# Reading a Designed Interface on the Bacterial Protein HU

## How the starting design sits

Our target is HU, a family of bacterial proteins that bind DNA and help to organise the chromosome. Our binder is a minibinder of 88 residues. Nothing here is measured: the structures are computed, and each mutation is judged by how a structure prediction model scores the modelled interface.

Target sequence: MQKTDLIKQVAKAAEMSQADAAKAVNALIEVVTEALKNGEKVTITGFGTFEVRESAARTGTNPRTKEKITIAARKRPTFSPGSQLRDAVSGKSE

Starting design: SYADAARAVDNGDIREGVRLFRREARRRGYSADETNDKAVQFIFFAIVYLKNKRNKKKQRELRDEFVSALEKGASPEELQKILDKYNQ

In silico complex, binder last:
Amino acid sequence: MQKTDLIKQVAKAAEMSQADAAKAVNALIEVVTEALKNGEKVTITGFGTFEVRESAARTGTNPRTKEKITIAARKRPTFSPGSQLRDAVSGKSE
Amino acid sequence: SYADAARAVDNGDIREGVRLFRREARRRGYSADETNDKAVQFIFFAIVYLKNKRNKKKQRELRDEFVSALEKGASPEELQKILDKYNQ
Repeated sequence: MQKTDLIKQVAKAAEMSQADAAKAVNALIEVVTEALKNGEKVTITGFGTFEVRESAARTGTNPRTKEKITIAARKRPTFSPGSQLRDAVSGKSE
Repeated sequence: SYADAARAVDNGDIREGVRLFRREARRRGYSADETNDKAVQFIFFAIVYLKNKRNKKKQRELRDEFVSALEKGASPEELQKILDKYNQ
């Protein structure tokens, strides 16, 4: 499913124009993207949490020189699904 | 104001509504995380609001209740309960 198909399905489900659905979808993506860019979180009730995970700096080995190096901390955008979404996907558990 | 943000949605300009919402939340001193969570709730408000454009009474009731809750500092969960009531 591509973004244009998602927008069409949102417009259909919400009984709104495709233009209005596109504006809503784009605004949502923009809010989440800017929040994560700034190291912030976004929690969507009943769905899950968008956040950034950091890995600590560590010692590694340069594969060319075999010298020890410091591998910098890194940031990864992450989605953590809530229980409602997990249950819907699995079809089981409690 | 939050009322101005809702008015932008009524005019079909969701992006401007979100911009006005964020400016008002920042003026009130909400944290970035709180502002972001509520900004998503405001976008969901816009969807439910525009879905009901054939029922002006329902639109007004939704807007008045949602804006009032924002003014009182309602949590995202409280805001979602309002949206669920009108998203039938």

How does the starting design hold on? Mostly through its helices 2 and 3. In the middle of the interface, the binder's Ile14, Val40, Ile43, Phe44, Ile47 and Leu50 make largely hydrophobic contacts with the target, touching residues such as Ala24, Leu28 and Ile44. Polar contacts surround them. The binder's Arg15 forms a salt bridge with the target's Glu30, its Asp33 and Asn36 hydrogen-bond around Glu40 and Lys41, and its Asp37 reaches the backbone of Thr43. At the far end of helix 3, Lys51 rests against Ala14.

## The end of helix 3, beside Ala14 and Glu15

What happens if two basic residues of the binder change together, R22M on helix 2 and K51R on helix 3? The pair is expected to be a stronger binder, and both mutations are carried forward. Lys51 only lies against the target's Ala14, whereas Arg51 also hydrogen-bonds to that residue's backbone and forms a salt bridge with Glu15. A positive charge beside Glu15 probably helps. Position 22 has only a slight contact with Val31 before and after, and the trial doesn't separate the two.

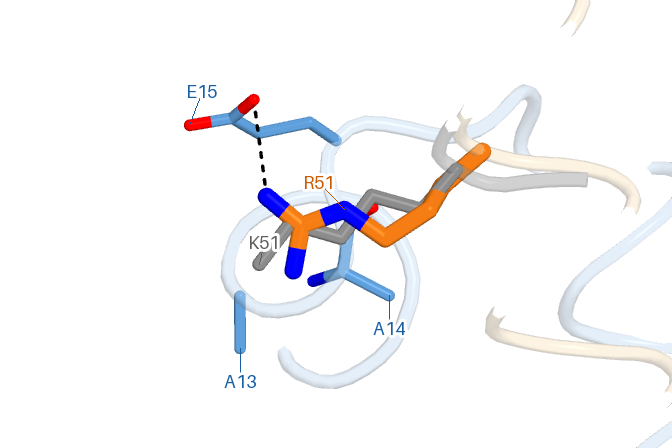
Close-up of K51R, with the old side chain gray, the new one orange, and the target's Ala13, Ala14 and Glu15 blue. Each close-up shows one of several predicted models, with close polar atoms joined by dashes; the text goes by what most predictions agree on, which may be fewer bonds.

## Helix 2, beside Lys23 and Glu30

Now take two neighbours on helix 2: what do I14M and R15W do? The variant is predicted to bind much worse, and neither mutation is kept. Met14 still touches Lys23 and Ala24 of the target, as Ile14 does. Trp15 lies against Ala27 and Glu30, but it has no charge to pair with Glu30, which is a likely reason for the drop.

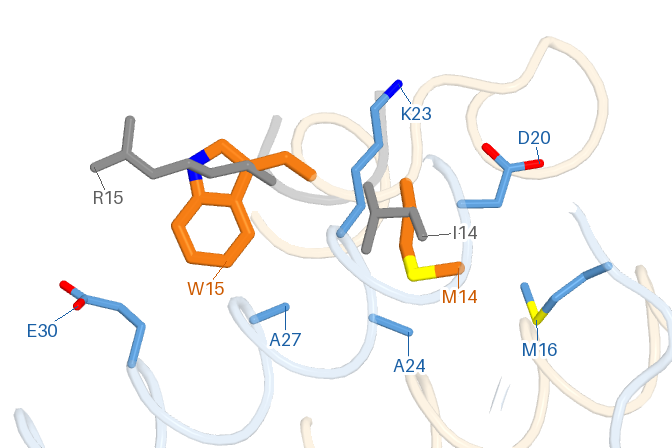
Close-up of I14M and R15W, with the target's Met16, Asp20, Lys23, Ala24, Ala27 and Glu30.

## Across helix 3, from Glu15 to Thr43

Can two polar positions on helix 3 turn hydrophobic, with D37L and R51V? This trial scores far below the best design so far, which stays as it was. Asp37 had hydrogen-bonded to the backbone of Thr43, and Arg51 had paired with Glu15. Neither Leu nor Val can replace those interactions, a plausible cause. The model no longer places this binder with confidence, so there are no new contacts to interpret.

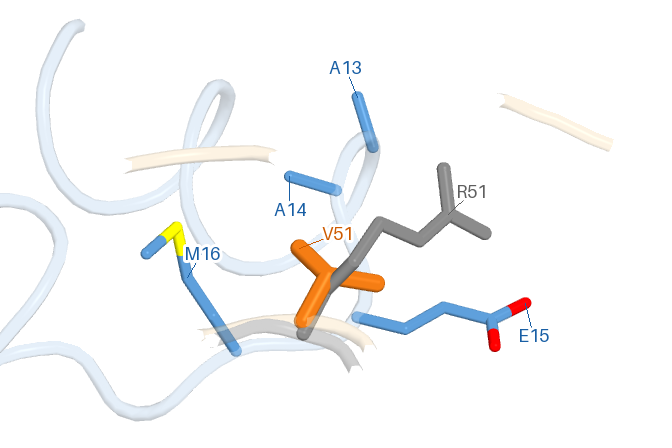
Close-up of R51V, with the target's Ala13, Ala14, Glu15 and Met16.

What if one charge is removed, another added and a side chain deleted, with R15L, A32R and D37G? The predicted effect is negative, and all three are dropped. Arg32 does gain a salt bridge with the target's Glu40, and the binder's Asn36 finds new contacts at Lys41 and Val42. Against that, Leu15 loses the salt bridge with Glu30, and Gly37 hardly meets Thr43. The new contacts apparently don't repay the lost ones, though the trial can't say which loss matters most.

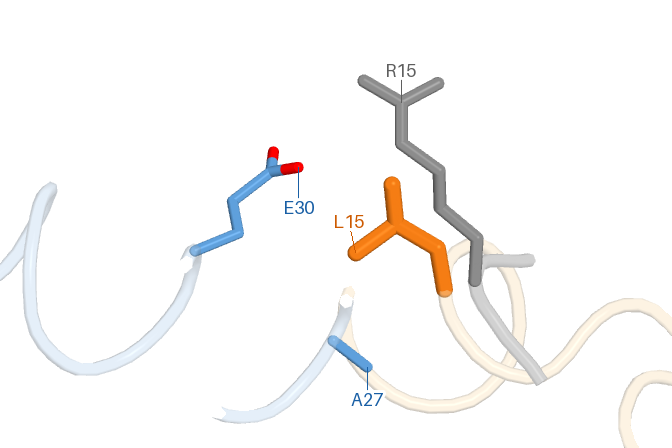
Close-up of R15L, with the target's Ala27 and Glu30.

Would gentler swaps do, such as D10E, R15Q and D33T? This variant also scores below the best design so far, which is kept. Gln15 is polar but uncharged, and it makes only slight contacts around Glu30. Thr33 loses both the hydrogen bond and the salt bridge that Asp33 makes with Lys41. Lost charge pairing is the likely theme, while position 10 has no lasting contact with the target in either form.

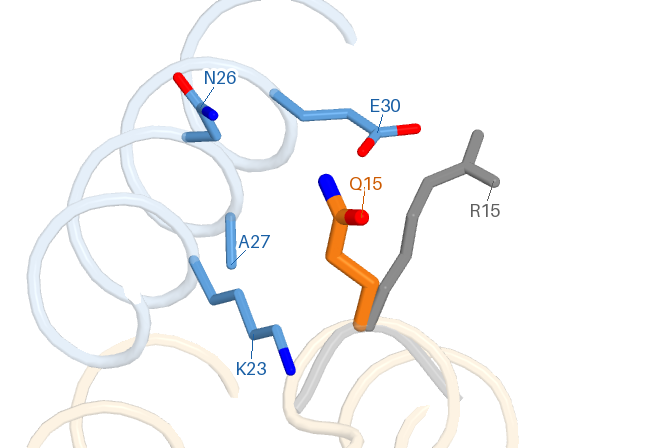
Close-up of R15Q, with the target's Lys23, Asn26, Ala27 and Glu30.

Does position 32 welcome a larger polar residue, in a trial of A32H with K57R? The prediction hardly moves, so the mutations aren't adopted. His32 keeps the contact with the target's Glu40 and adds a hydrogen bond to it. Residue 57, on helix 4, stays clear of the target. The contacts alone don't explain why an extra hydrogen bond brings no gain.

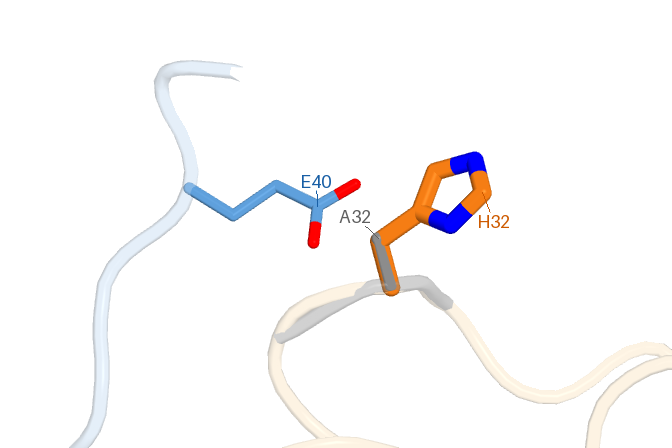
Close-up of A32H, with the target's Glu40.

And if position 37 loses its charge but stays polar, in D37N alongside Y49F? The outcome is about level with the best design so far, which remains in place. Asn37 repeats what Asp37 does, hydrogen-bonding to the backbone of Thr43 and resting against it. Asp33's salt bridge with Lys41 disappears, with no visible penalty overall. Position 49 has no lasting target contact. Asn seems to be an adequate stand-in because it can still hydrogen-bond.

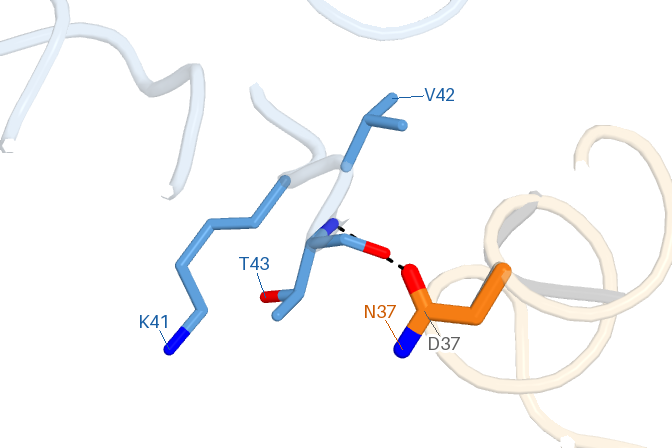
Close-up of D37N, with the target's Lys41, Val42 and Thr43.

## The hydrophobic middle and its rim

What does a small polar residue do in the middle of the interface, with I14S on helix 2 and E77Q on helix 5? The variant is predicted to bind far worse and is set aside. Ile14 had covered Lys23 and Ala24 of the target. Ser is smaller and more polar, so it probably gives up much of that hydrophobic contact. Glu77 had only grazed Thr45. The model isn't sure of the new arrangement.

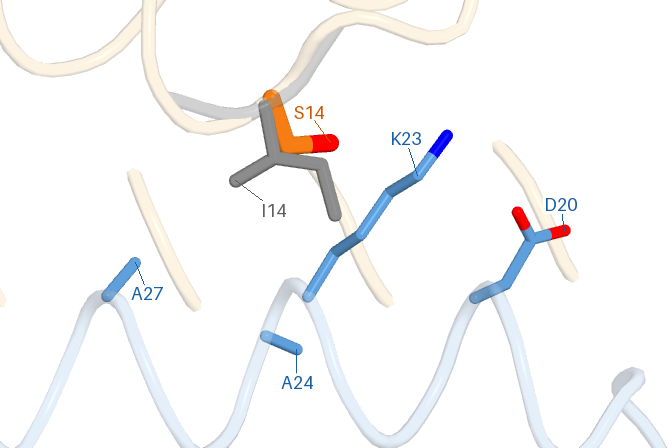
Close-up of I14S, with the target's Asp20, Lys23, Ala24 and Ala27.

Can a flexible hydrophobic residue stand in for an aromatic one, in F44M, tried with D37N? This trial is expected to give a weaker binder, and the best design so far is unchanged. Asn37 again keeps its contacts with Thr43. Met44, however, only skims the target's Ile44, where Phe44 had sat firmly. The loss of the broad aromatic ring is the likelier cause, since D37N came out level in other company.

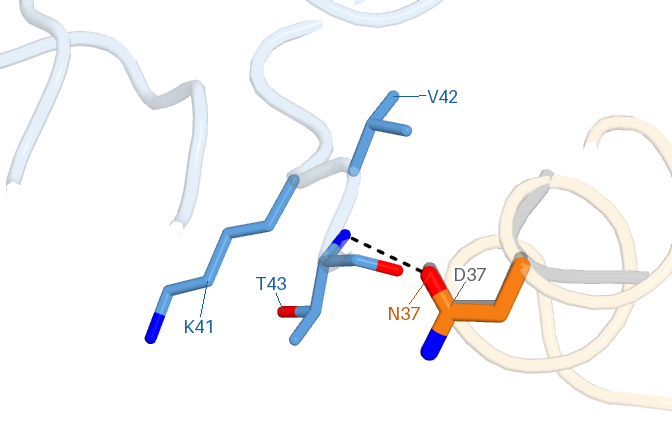
Close-up of D37N, with the target's Lys41, Val42 and Thr43.

How much room is there at position 39, if A39L comes with R51K? The predicted effect is strongly negative, and both are rejected. Ala39 had rested against the target's Val31, and the bulkier Leu may not fit there. Lys51 was already present in the starting design, which the model placed well, so that reversal alone is a less likely culprit. The pose is too uncertain to show more.

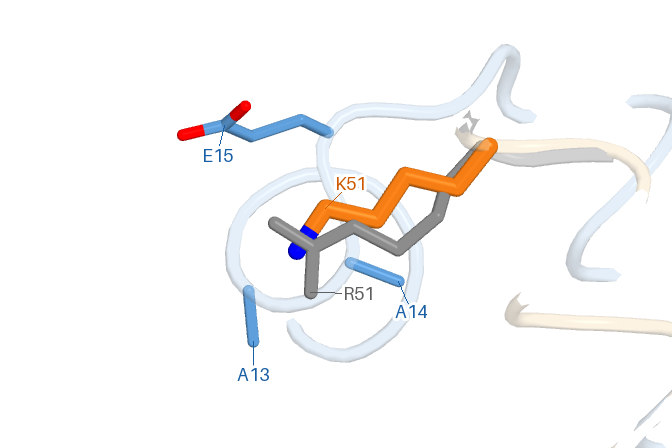
Close-up of R51K, with the target's Ala13, Ala14 and Glu15.

What about three changes along the rim, R15Y, N36E and A39S? The variant scores far below the best design so far, so none is retained. Arg15 had paired with Glu30, and Asn36 had hydrogen-bonded to Glu40. Tyr15 removes a positive charge facing one acid, and Glu36 places a negative charge near the other, so poorer charge matching is a fair inference. With no dependable pose, the three can't be told apart.

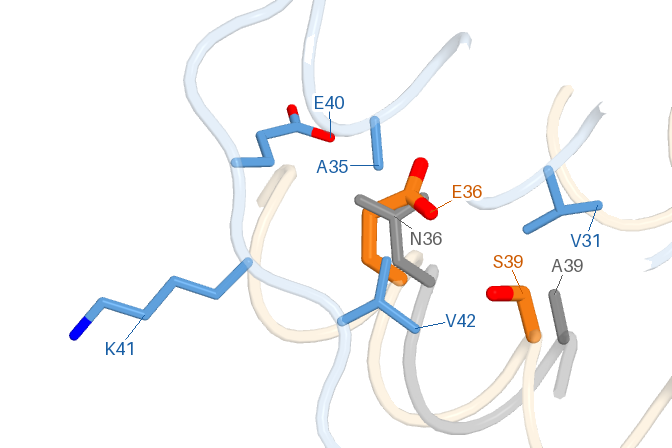
Close-up of N36E and A39S, with the target's Val31, Ala35, Glu40, Lys41 and Val42.

Can the end of helix 3 do without its large side chain, in L50G with K53H? It is predicted to bind much worse, and the earlier design carries on. Leu50 had covered Met16 and Asp20 of the target, and Lys53 had formed a salt bridge with Asp20. Gly has no side chain to offer Met16, a probable part of the loss. The model doesn't settle on a pose.

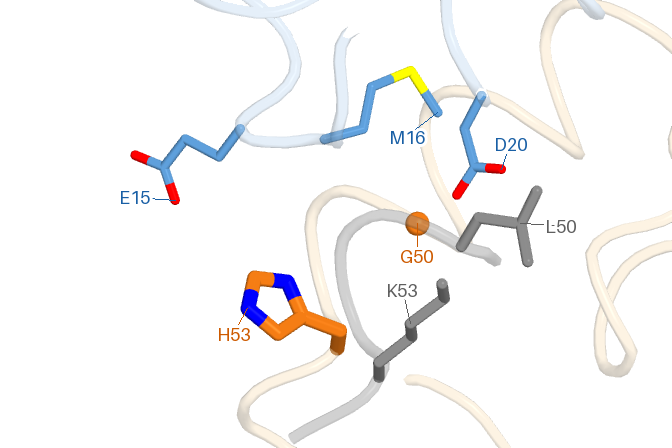
Close-up of L50G and K53H, with the target's Glu15, Met16 and Asp20.

Are near-relatives safe, as in D37Q and V40L? Here the predicted effect is again strongly negative, and neither is carried on. Gln37 is polar like Asn, and Leu40 is hydrophobic like Val. Asp37 had held Thr43's backbone, and Val40 had touched Leu28 and Ile44, but the uncertain new pose shows no clear reason for so large a fall.

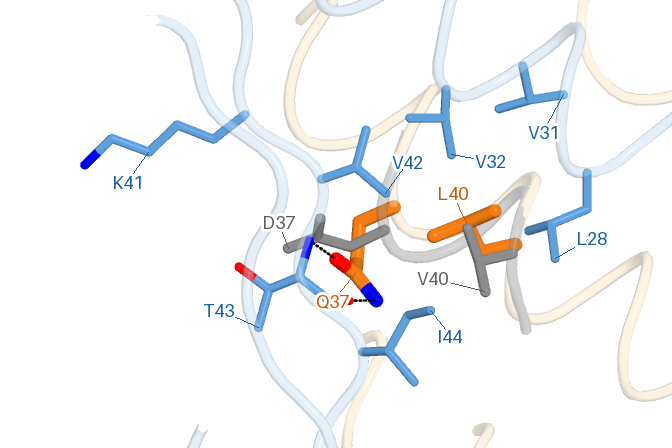
Close-up of V40L and D37Q, with the target's Leu28, Val31, Val32, Lys41, Val42, Thr43 and Ile44.

What if both helices take on hydrophobic bulk, with V18W and R51L? The pair is expected to be a far weaker binder, and the best design so far stands. Val18 had only lightly met Ala27 and Val31. Leu51 can't form the salt bridge that Arg51 makes with Glu15, which probably costs something. The pose is unreliable, and Trp18 may matter as much.

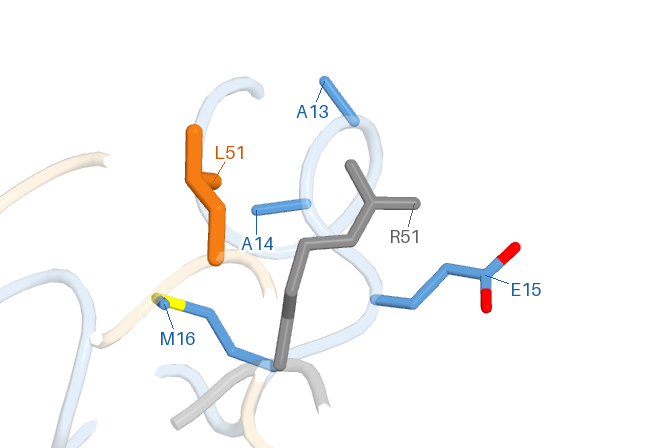
Close-up of R51L, with the target's Ala13, Ala14, Glu15 and Met16.

## Position 37 and the strand from Val42 to Thr45

What does D37N do when it arrives with N52H? This time the variant scores above the best design so far, and both mutations are carried forward. Asn37 keeps the hydrogen bond to Thr43's backbone, and His52 has no lasting contact with the target. Arg51 now also rests against Glu15, while Asp33's salt bridge with Lys41 is lost. These contacts don't clearly account for the gain, nor do they show which mutation brings it.

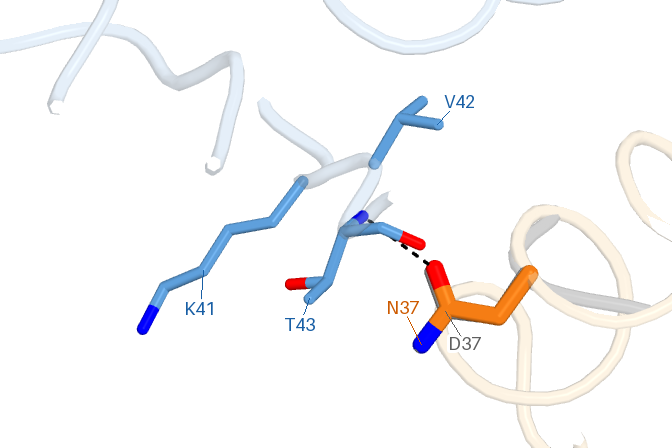
Close-up of D37N, with the target's Lys41, Val42 and Thr43.

Can the middle tolerate a proline and a charge, in I14P, I43R and R51K? The trial is predicted to bind far worse, and all three are discarded. Ile14 and Ile43 had together covered Lys23, Ala24, Ala27 and Leu28 of the target. Arg43 puts a charge where the contacts were largely hydrophobic, a likely part of the trouble. No trustworthy pose remains to divide the blame.

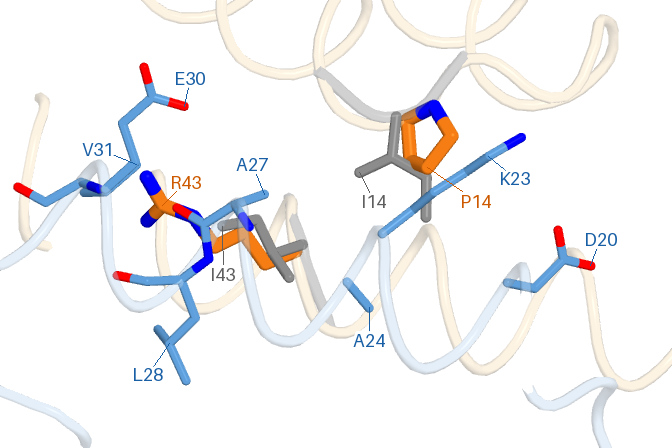
Close-up of I43R and I14P, with the variant laid onto the earlier design's pose and the target's Asp20, Lys23, Ala24, Ala27, Leu28, Glu30 and Val31.

Where does position 37 go next, if N37H joins N11R and Q41E? The variant is expected to be a stronger binder, and all three mutations are adopted. His37 gives up the hydrogen bond to Thr43's backbone but still rests against Thr43, and it gains a hydrogen bond to Thr45. Glu41 just reaches Thr45, and Asn36 now hydrogen-bonds to Lys41's backbone and touches Val42. The added polar contacts along this edge may help, but Arg11 has no lasting contact and the three remain unseparated.

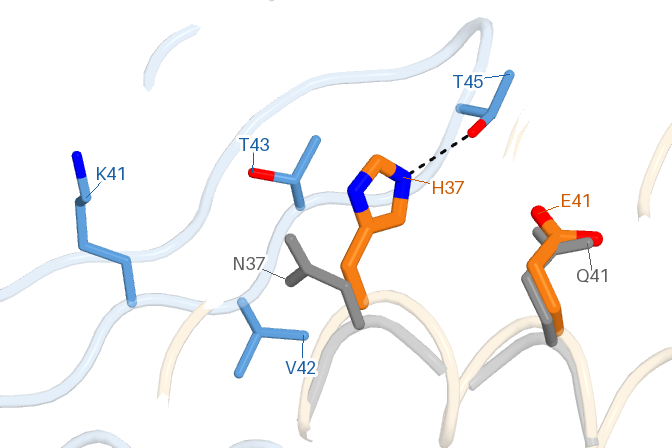
Close-up of N37H and Q41E, with the target's Lys41, Val42, Thr43 and Thr45.

And what if acid goes in beside the strand, with E41D, F44D and P76V? The predicted effect is strongly negative, and the best design so far is left untouched. Asp44 loses Phe44's contact with Ile44, and Asp41 no longer reaches Thr45. Val40 and Ile43 also lose some of their contacts. A negative charge is a poor match for Ile44, the likeliest reason, while Val76 merely brushes Thr45, as Pro76 did.

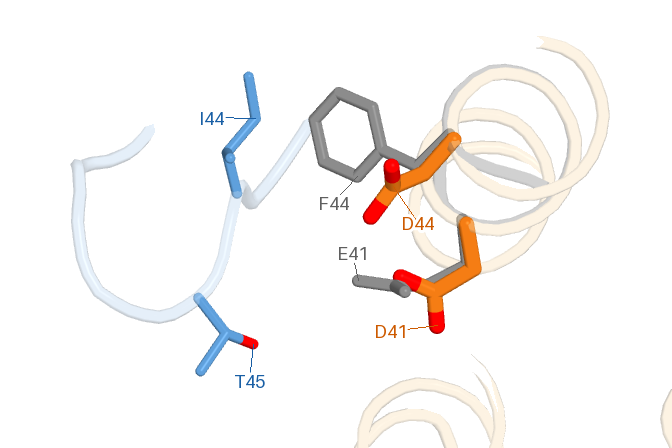
Close-up of F44D and E41D, with the target's Ile44 and Thr45.

## The design that remains

Which design comes out on top? It is the one carrying N11R, R22M, D37H, Q41E, K51R and N52H relative to the start, and it is predicted to bind far better than the starting design.

Final design: SYADAARAVDRGDIREGVRLFMREARRRGYSADETNHKAVEFIFFAIVYLRHKRNKKKQRELRDEFVSALEKGASPEELQKILDKYNQ

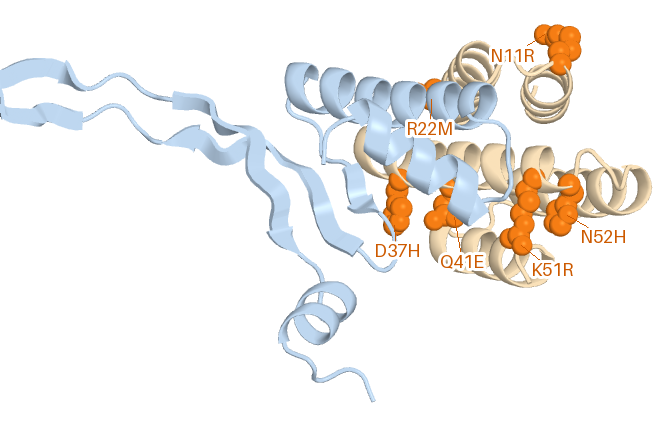
The whole final complex, with the target pale blue, the binder pale orange, and the side chains that differ from the start shown as orange spheres.

## What this target wants from a binder

What do the predictions favor? First, a hydrophobic centre. Ile14, Val40, Ile43, Phe44, Ile47 and Leu50 of the binder cover the target from Met16 through Ala24 and Leu28 to Ile44. Small, polar or charged replacements there came with losses, and even Met at 14 or 44 and Leu at 40 did so in mixed trials. Position 44 seems to want an aromatic ring.

Second, positive charge opposite the target's acids. Arg15 faces Glu30, and Leu, Gln, Trp and Tyr all fared worse there, always with companions. Arg51 faces Glu15, and Lys53 faces Asp20. Lys may serve at 51, but Val and Leu appear only in failed variants.

Third, polar side chains along Glu40 to Thr45. Asn36 and Asp33 suit Glu40 and Lys41. At 37, Asp, Asn and His all appear in well-scored designs, while Leu, Gly and Gln appear only in poorer ones. Position 32 accepts Ala or His.

What should be avoided? The predictions speak against charge or proline in the hydrophobic centre, and against losing the basic residues at its rim. They also advise caution about bulk at 18 and 39, where each warning rests on a single mixed trial.